Fitting a nanobody to an Afipia response regulatory domain

A glutamate stands out at one end of a leucine-rich helical surface on this target, a response regulatory domain-containing protein from Afipia. Its carboxylate can accept hydrogen bonds, while the leucines nearby offer only nonpolar side chains. All structures and binding effects described here were computed, and none was measured.

Target sequence: MGHALKQTVLVVEDDQLQRELVSLIFEESDLNVIQCRSAEAAAAVLEQTGGDLMLMFTNADLHGEMSGIELAWIAMERFPHIDVIVTSEQAIEDVPDNAMFMQKPWLPLEILRQAEISRQRHTVH

Starting nanobody (VHH): QVQLQESGGGLVQPGGSLRLSCAASGSISSIRIVGWYRQPPGKQREWVATIVSRGGAVYADSVKGRFAISRDNAKNTVYLQMNDLKPEDTAVYYCNAELNGRDSWGQGTQVTVSS

Folding the sequences together gives this model.
């Protein structure tokens, strides 16, 4: 009957290895993960389930018509409760002010830390 | 501060095998995330493999199918089994782990694959 509600994270990354690694780290923090390979797929997930998402972790440089930076702006504008992390190998200045930028290469601990901070912010009410 | 200790490095011929160990010092009940990294001569440190406490593992393409990461939960030790070693696997291998909210690095173990 009762089941502890897990928060859900959206991971947007076209590189399979990085997508799998980031997802494993979030799952280690006892979070549900939705994986997307494109910003367009992620935008559809936001539209359907954005109210229930805790955090979106997106690569800035996604293949397709929409960039991860554009996706980050959409998430911040339409779903301001979602914590947003944008990651790239290159330094990027066009990241939304309320989003966190995490430059590659990162360590798993850095992602784990952000997952724990975000979970704490979302566990009150 | 908790210390990590790598062991198992050495000199091996191409096609050979080695098993590396990464052990945490004794007051920690579990290691949540362990990554293996390597630094080839004259190059930047690169990621090799990661294992989480729930058993999932991810490998870099350059080692997939040849290396296997595993853990012994009772000993808080993570292993890297390296098979079919190649000269390009020559590097100092480091483990990195999250321990009690802090990341830690070992001092490294040298692996040399000599043709």
């Amino acid at each position: 009957m009762g089941h502890a509600l897990k928060q859900t994270v959206l991971v947007v990354e076209d590189d399979q290895l990085q997508r799998e690694l980031v997802s494993l780290i979030f799952e280690e923090s006892d979070l549900n993960v939705i994986q997307c390979r494109s910003a367009e797929a992620a935008a559809a997930v936001l539209e359907q389930t954005g109210g229930d998402l805790m955090l979106m972790f997106t690569n800035a440089d996604l293949h397709g018509e929409m960039s991860g930076i554009e996706l980050a702006w959409i998430a911040m504008e339409r779903f301001p409760h979602i914590d947003v992390i944008v990651t790239s190998e290159q330094a990027i200045e066009d990241v939304p002010d309320n989003a966190m930028f995490m430059q590659k290469p990162w360590l798993p601990l850095e992602i784990l830390r952000q997952a724990e901070i975000s979970r704490q912010r979302h566990t009150v009410h | 501060q908790v210390q990590l200790q790598e062991s198992g490095g050495g000199l091996v011929q191409p096609g050979g095998s080695l098993r590396l160990s990464c052990a945490a010092s004794g007051s920690i009940s579990s290691i949540r995330i362990v990554g293996w990294y390597r630094q080839p001569p004259g190059k930047q440190r690169e990621w090799v493999a990661t294992i989480v406490s729930r058993g999932g593992a991810v490998y870099a393409d350059s080692v997939k199918g040849r290396f296997a990461i595993s853990r012994d939960n009772a000993k808080n030790t993570v292993y890297l089994q390296m098979n079919d070693l190649k000269p390009e696997d020559t590097a100092v291998y480091y483990c990195n782990a999250e321990l009690n909210g802090r990341d830690s690095w070992g001092q490294g173990t040298q692996v040399t694959v000599s043709s």

Residues are numbered sequentially along each chain, without an antibody numbering scheme. That glutamate is the target's E28. The site also included helical residues L17, E20, L21, L24 and I25, loop residue L107, and a second helical stretch with P108, L109, L112, R113 and E116. Every mutation was made in the binder, and each variant was built on and compared with the reference, the best design up to that point. The first reference was the starting nanobody, whose position on the target could not be modelled with confidence.

1. N96S was predicted to impair binding. It shortened a polar side chain at the base of CDR3, exchanging an amide for a hydroxyl. Neither version had a reliable placement, so no contact could explain the decline, and N96 stayed.

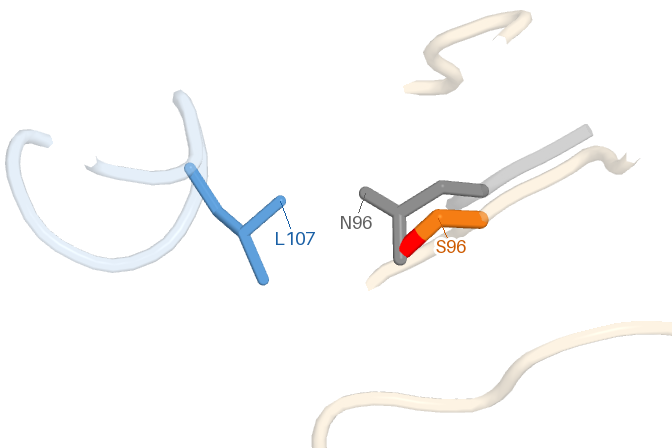
N96S near target L107, with the old side chain in gray, the new one in orange and target residues in blue. Each close-up shows one of several predicted models, with close polar atoms joined by dashes; the text follows the consensus of the predictions, so the two can differ.

2. With G56W/A57M, predicted affinity fell. Two very small CDR2 residues became bulky hydrophobic ones, which can bury more surface if they find a matching hollow. The binding mode remained uncertain, and both mutations were discarded.

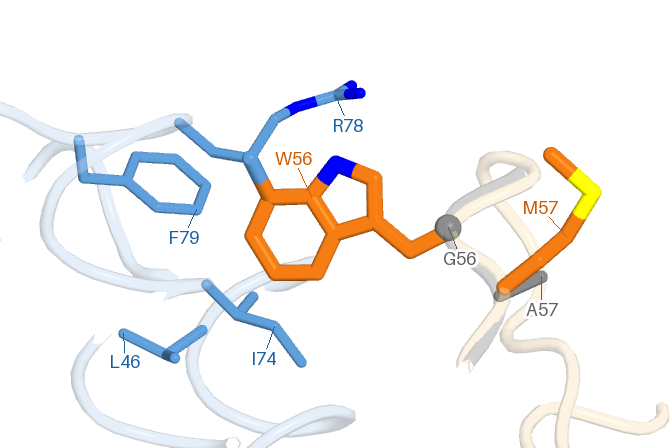
G56W/A57M with target L46, I74, R78 and F79, the old binder overlaid on the new pose.

3. R32N/S53I/G56H lowered predicted affinity. CDR1 lost a positive charge, while CDR2 traded a hydroxyl for a branched hydrocarbon and gained an imidazole ring. With no dependable complex to inspect, the loss could not be assigned to any one of them, and none was kept.

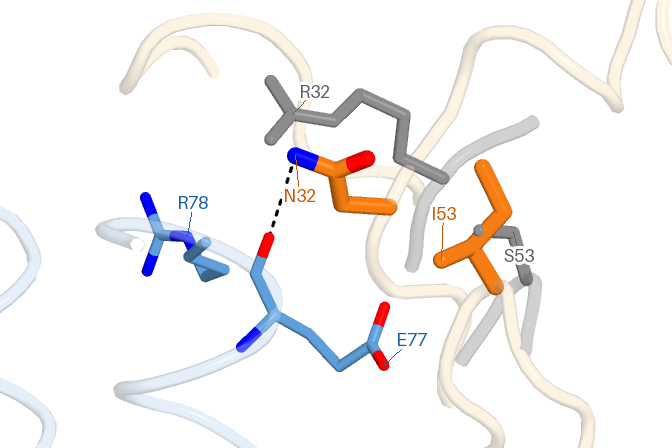
R32N and S53I with target E77 and R78, the old binder overlaid on the new pose.

4. The combination S53P/R54K/D103F was predicted to impair binding. Proline constrained the CDR2 backbone and removed a hydrogen-bond donor, lysine preserved the neighbouring charge, and an aromatic ring replaced an acid in CDR3. The placement was still unresolved, and the reference did not change.

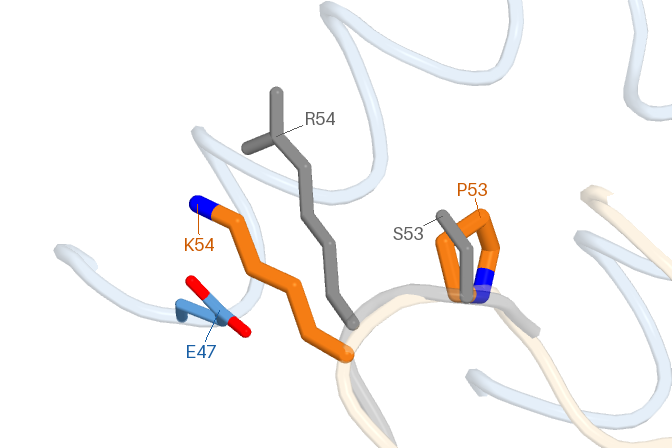
S53P/R54K with target E47, the old binder overlaid on the new pose.

5. E98T brought a fall in predicted affinity. A long, acidic CDR3 side chain became short, neutral and branched. No trustworthy contacts were available to explain the result, and glutamate was retained.

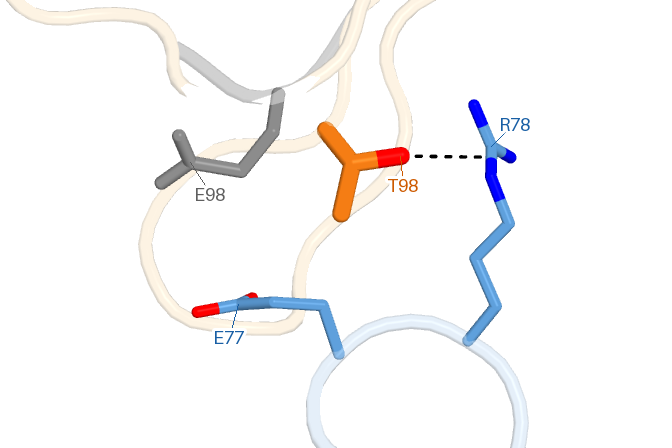
E98T with target E77 and R78, the old binder overlaid on the new pose.

6. For E98Q, predicted affinity dropped. Glutamine keeps nearly the shape of glutamate without its charge, so this result hinted that the acid itself was useful. The inference was weak because neither design docked convincingly. The starting sequence remained the reference.

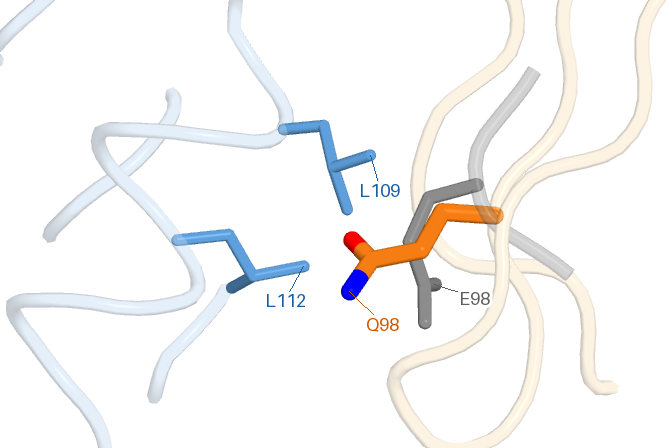
E98Q with target L109 and L112.

7. R54T/V58I was predicted to weaken binding. In CDR2, it removed a long cationic side chain and enlarged a hydrophobic one by a single carbon. The orientation on the target stayed in doubt, leaving the cause unknown, and the pair was set aside.

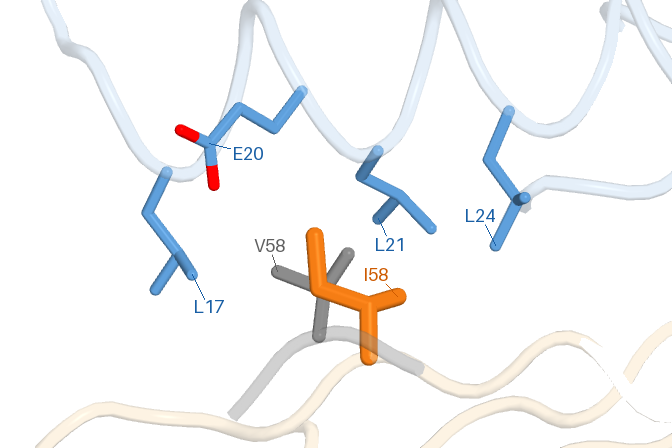
V58I with target L17, E20, L21 and L24.

8. Under R32Y/E98R/R102F, predicted affinity declined. Aromatic rings replaced arginines in CDR1 and CDR3, and the charge at position 98 was reversed. This extensive change in surface chemistry yielded no credible binding mode and was not carried forward.

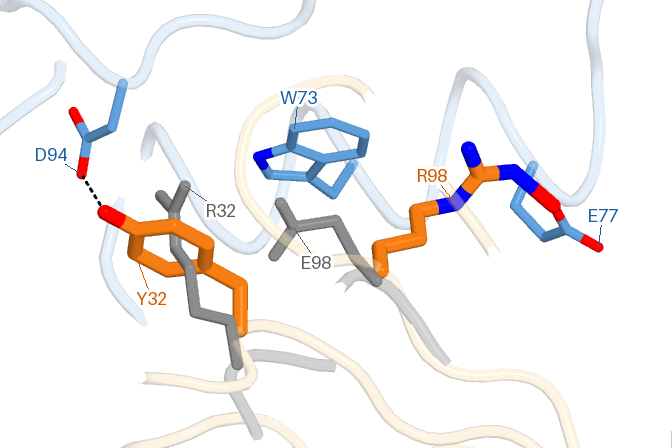
R32Y and E98R with target W73, E77 and D94, the old binder overlaid on the new pose.

9. Y59F/D103V was predicted to improve binding. The nanobody now had a defined placement, in which F59 of CDR2 grazed target L17 and V103 of CDR3 rested against target L109. Both mutations removed polar groups near leucines, which plausibly made those surfaces easier to bury, although their separate effects were unknown. This variant became the reference.

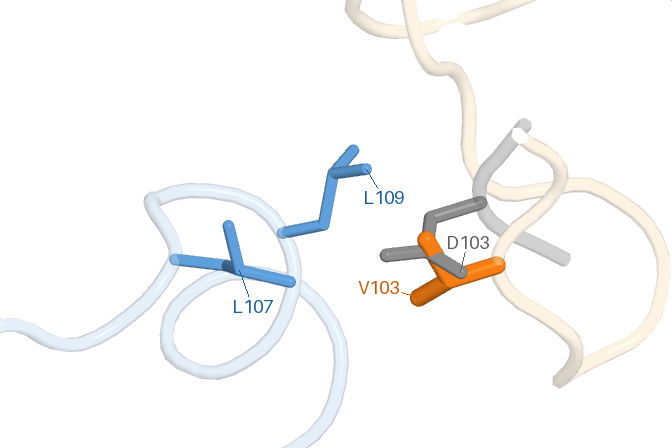
D103V with target L107 and L109.

10. G56M caused a steep fall in predicted affinity. In the reference, this CDR2 glycine made only glancing contact with target L24. Methionine might have been expected to suit a leucine neighbour, yet the complex could no longer be placed reliably. The contacts did not reveal why, and glycine stayed.

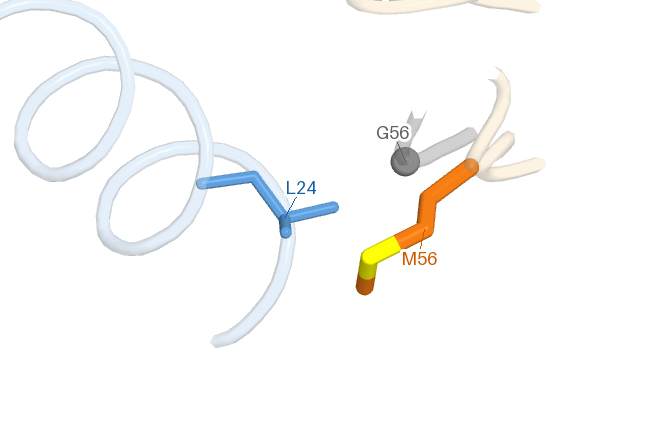
G56M with target L24.

11. R54S left predicted affinity essentially unchanged. R54 in CDR2 had formed a salt bridge with target D30, hydrogen-bonded to the backbone of E27, and lain against E28, which it also bonded through its own backbone. Serine kept only a light touch on E28. However, arginine had also been close to the target's positive K6, so relief of that repulsion may have offset the lost bonds. The reference kept R54.

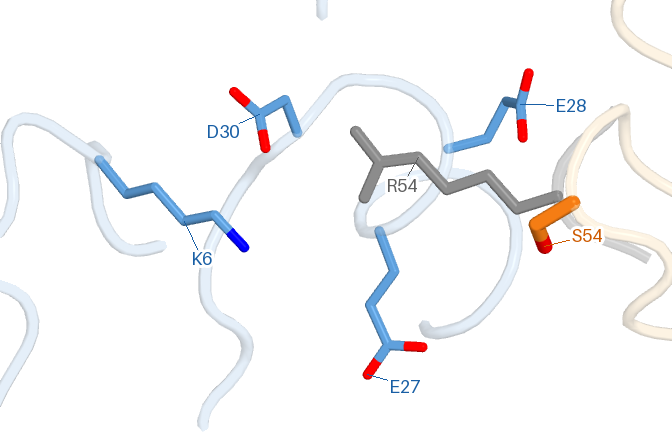
R54S with target K6, E27, E28 and D30.

12. R32N/V58N/E98D was predicted to impair binding severely. R32 in CDR1 had made salt bridges with target E28 and E116, bonded to the E28 backbone and leaned on L112, though it also lay near the like charge of R119. V58 in CDR2 had covered target L17 and L21, and E98 had lain against L109. The variant lost its defined placement. Shorter side chains at 32 and 98 probably reached less well, and an amide at 58 seemed a poor partner for leucines, but any of these could have dominated. All three were rejected.

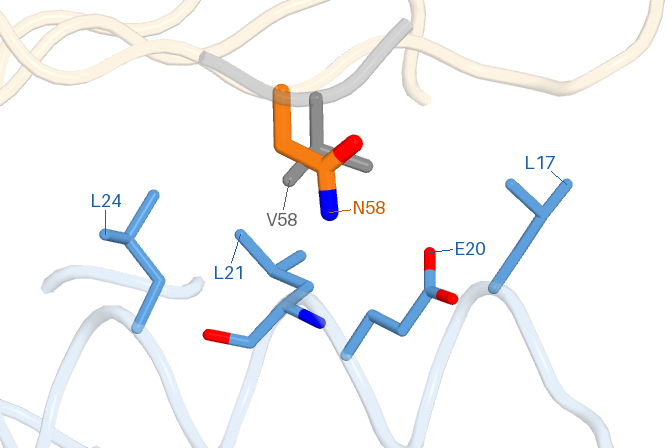
V58N with target L17, E20, L21 and L24.

13. With R54A, predicted affinity held about level. Like serine, alanine gave up arginine's bonds to target E27, E28 and D30, escaped the repulsion from K6 and just brushed E28. Elsewhere, binder E98 gained a salt bridge with target R113. Together, the two substitutions suggested that R54 contributed little on balance despite its elaborate contacts. With no clear gain, the reference stood.

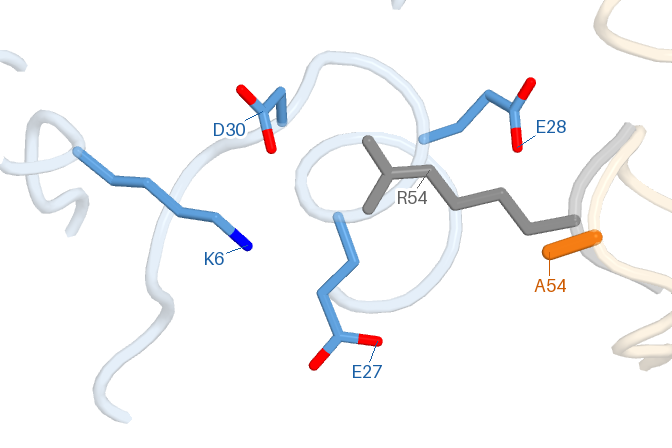
R54A with target K6, E27, E28 and D30.

14. E98Y sharply reduced predicted affinity. Glutamate had rested on target L109, and with tyrosine the binding mode became uncertain. Since threonine and glutamine had also fared worse, bulk alone was an unlikely explanation. A negative charge within reach of target R113 may have mattered, although that salt bridge was not evident in the reference itself. E98 was kept.

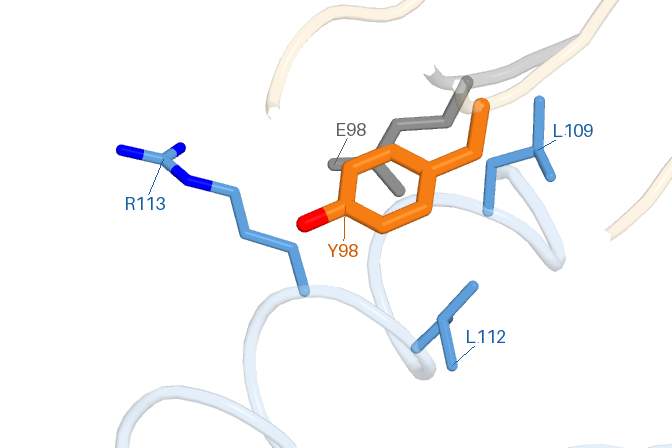
E98Y with target L109, L112 and R113.

15. G56R/G101L/V103D was predicted to improve binding greatly. Where G56 had only skimmed target L24, arginine lay against it and formed a salt bridge with E27, a pairing unavailable to methionine. In CDR3, G101 had scarcely met target R113, whereas leucine nestled against L112, R113 and E116 and hydrogen-bonded to R113 through its backbone. The restored D103 still contacted L109, so valine was not required for that contact. The interface also shifted: binder I33 gained E28 and lost L109, E98 gained L112, V52 left L24, and R32 lost its salt bridge with E116. Fuller packing at the two former glycines was a plausible source of the gain, but neither was tested alone. This variant became the reference.

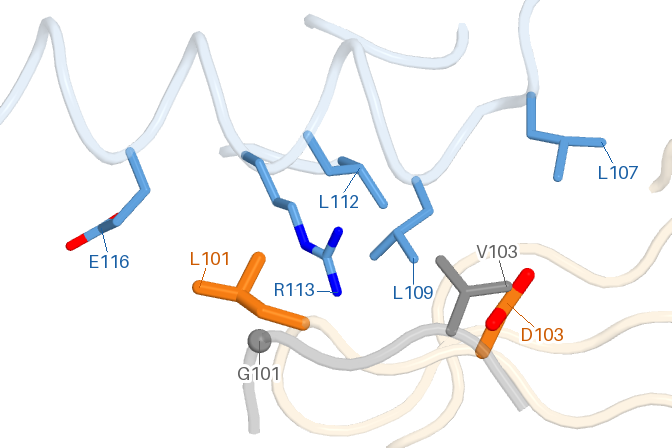
G101L and V103D with target L107, L109, L112, R113 and E116.

16. After V52Y/R56N, predicted affinity fell steeply. V52 in CDR2 had sat against target E28, while R56 had contacted L24 and paired with E27. The variant had no dependable placement. Tyrosine may have crowded E28, and asparagine lacked both the reach and the charge of arginine, but the two effects could not be separated. The reference was retained.

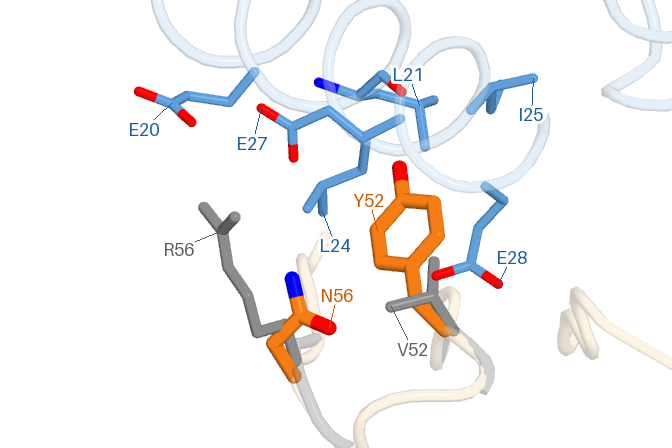
V52Y/R56N with target E20, L21, L24, I25, E27 and E28, the variant overlaid on the earlier design's pose.

17. F59Y/E98L/L101G was predicted to impair binding by a wide margin. It restored a hydroxyl to the ring near target L17, removed the acid lying against L112, and stripped away the leucine that had spanned L112, R113 and E116. Confidence in the complex was lost. The result fitted useful roles for E98 and L101 without isolating either, and none of these mutations was adopted.

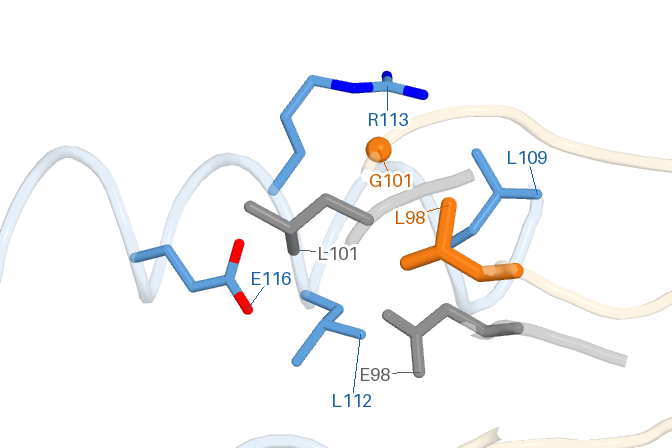
E98L and L101G with target L109, L112, R113 and E116.

18. L99W raised predicted affinity. Neither leucine nor tryptophan at this CDR3 position touched the target consistently, so direct contacts did not explain the gain. The larger ring may have supported the loop between E98 and L101, but that was conjecture. The mutation was kept.

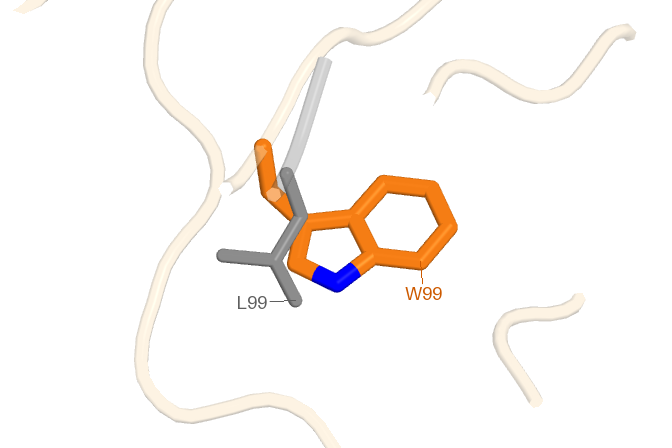
L99W, with no target residue close enough to be drawn.

Variant 18 was the best design overall. It differed from the start by G56R/Y59F/L99W/G101L, with position 103 back at aspartate. Its predicted affinity was far higher than that of the starting nanobody, and its interface was modelled with confidence.

Final nanobody: QVQLQESGGGLVQPGGSLRLSCAASGSISSIRIVGWYRQPPGKQREWVATIVSRGRAVFADSVKGRFAISRDNAKNTVYLQMNDLKPEDTAVYYCNAEWNLRDSWGQGTQVTVSS

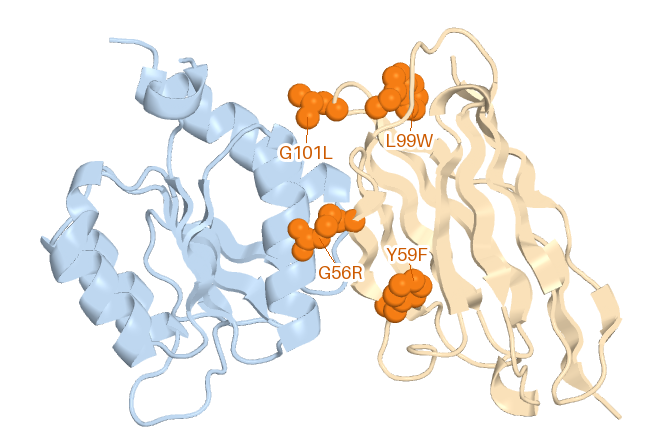
The whole final complex, with the target in pale blue, the binder in pale orange and side chains that differ from the start as orange spheres.

The predictions favored broad coverage of the target's nonpolar surface, with hydrogen bonds concentrated at E28 and R113. In the final model, binder R32 bonded to the backbone of target E28, S53 engaged E28 through both backbone and side chain, and the compact V52 sat against it. Binder I33 bridged the two helical stretches by contacting I25, E28, P108 and L112. Target L21 was covered by binder W47 and T50, E20 and L24 by V58, L17 by D61, and L107 by the framework aromatics Y37 and W105. Support for most of these residues came from the structure, since they were never changed individually.

Among the mutated positions, the predictions favored a long cationic side chain at 56 beside target L24, although its salt bridge with E27 did not persist in the final model. They also favored leucine at 101 against L112, R113 and E116, glutamate at 98 beside L112, and tryptophan at 99. Phenylalanine at 59 was carried along without a separate test. Position 54 tolerated small residues, and either valine or aspartate at 103 could rest on L109. The computed results argued against methionine at 56 and against replacing E98, as every variant that did so fared worse. More tentatively, because these changes came in groups, they discouraged shortening R32, placing a bulky ring at 52 or a polar residue at 58, and returning position 101 to glycine.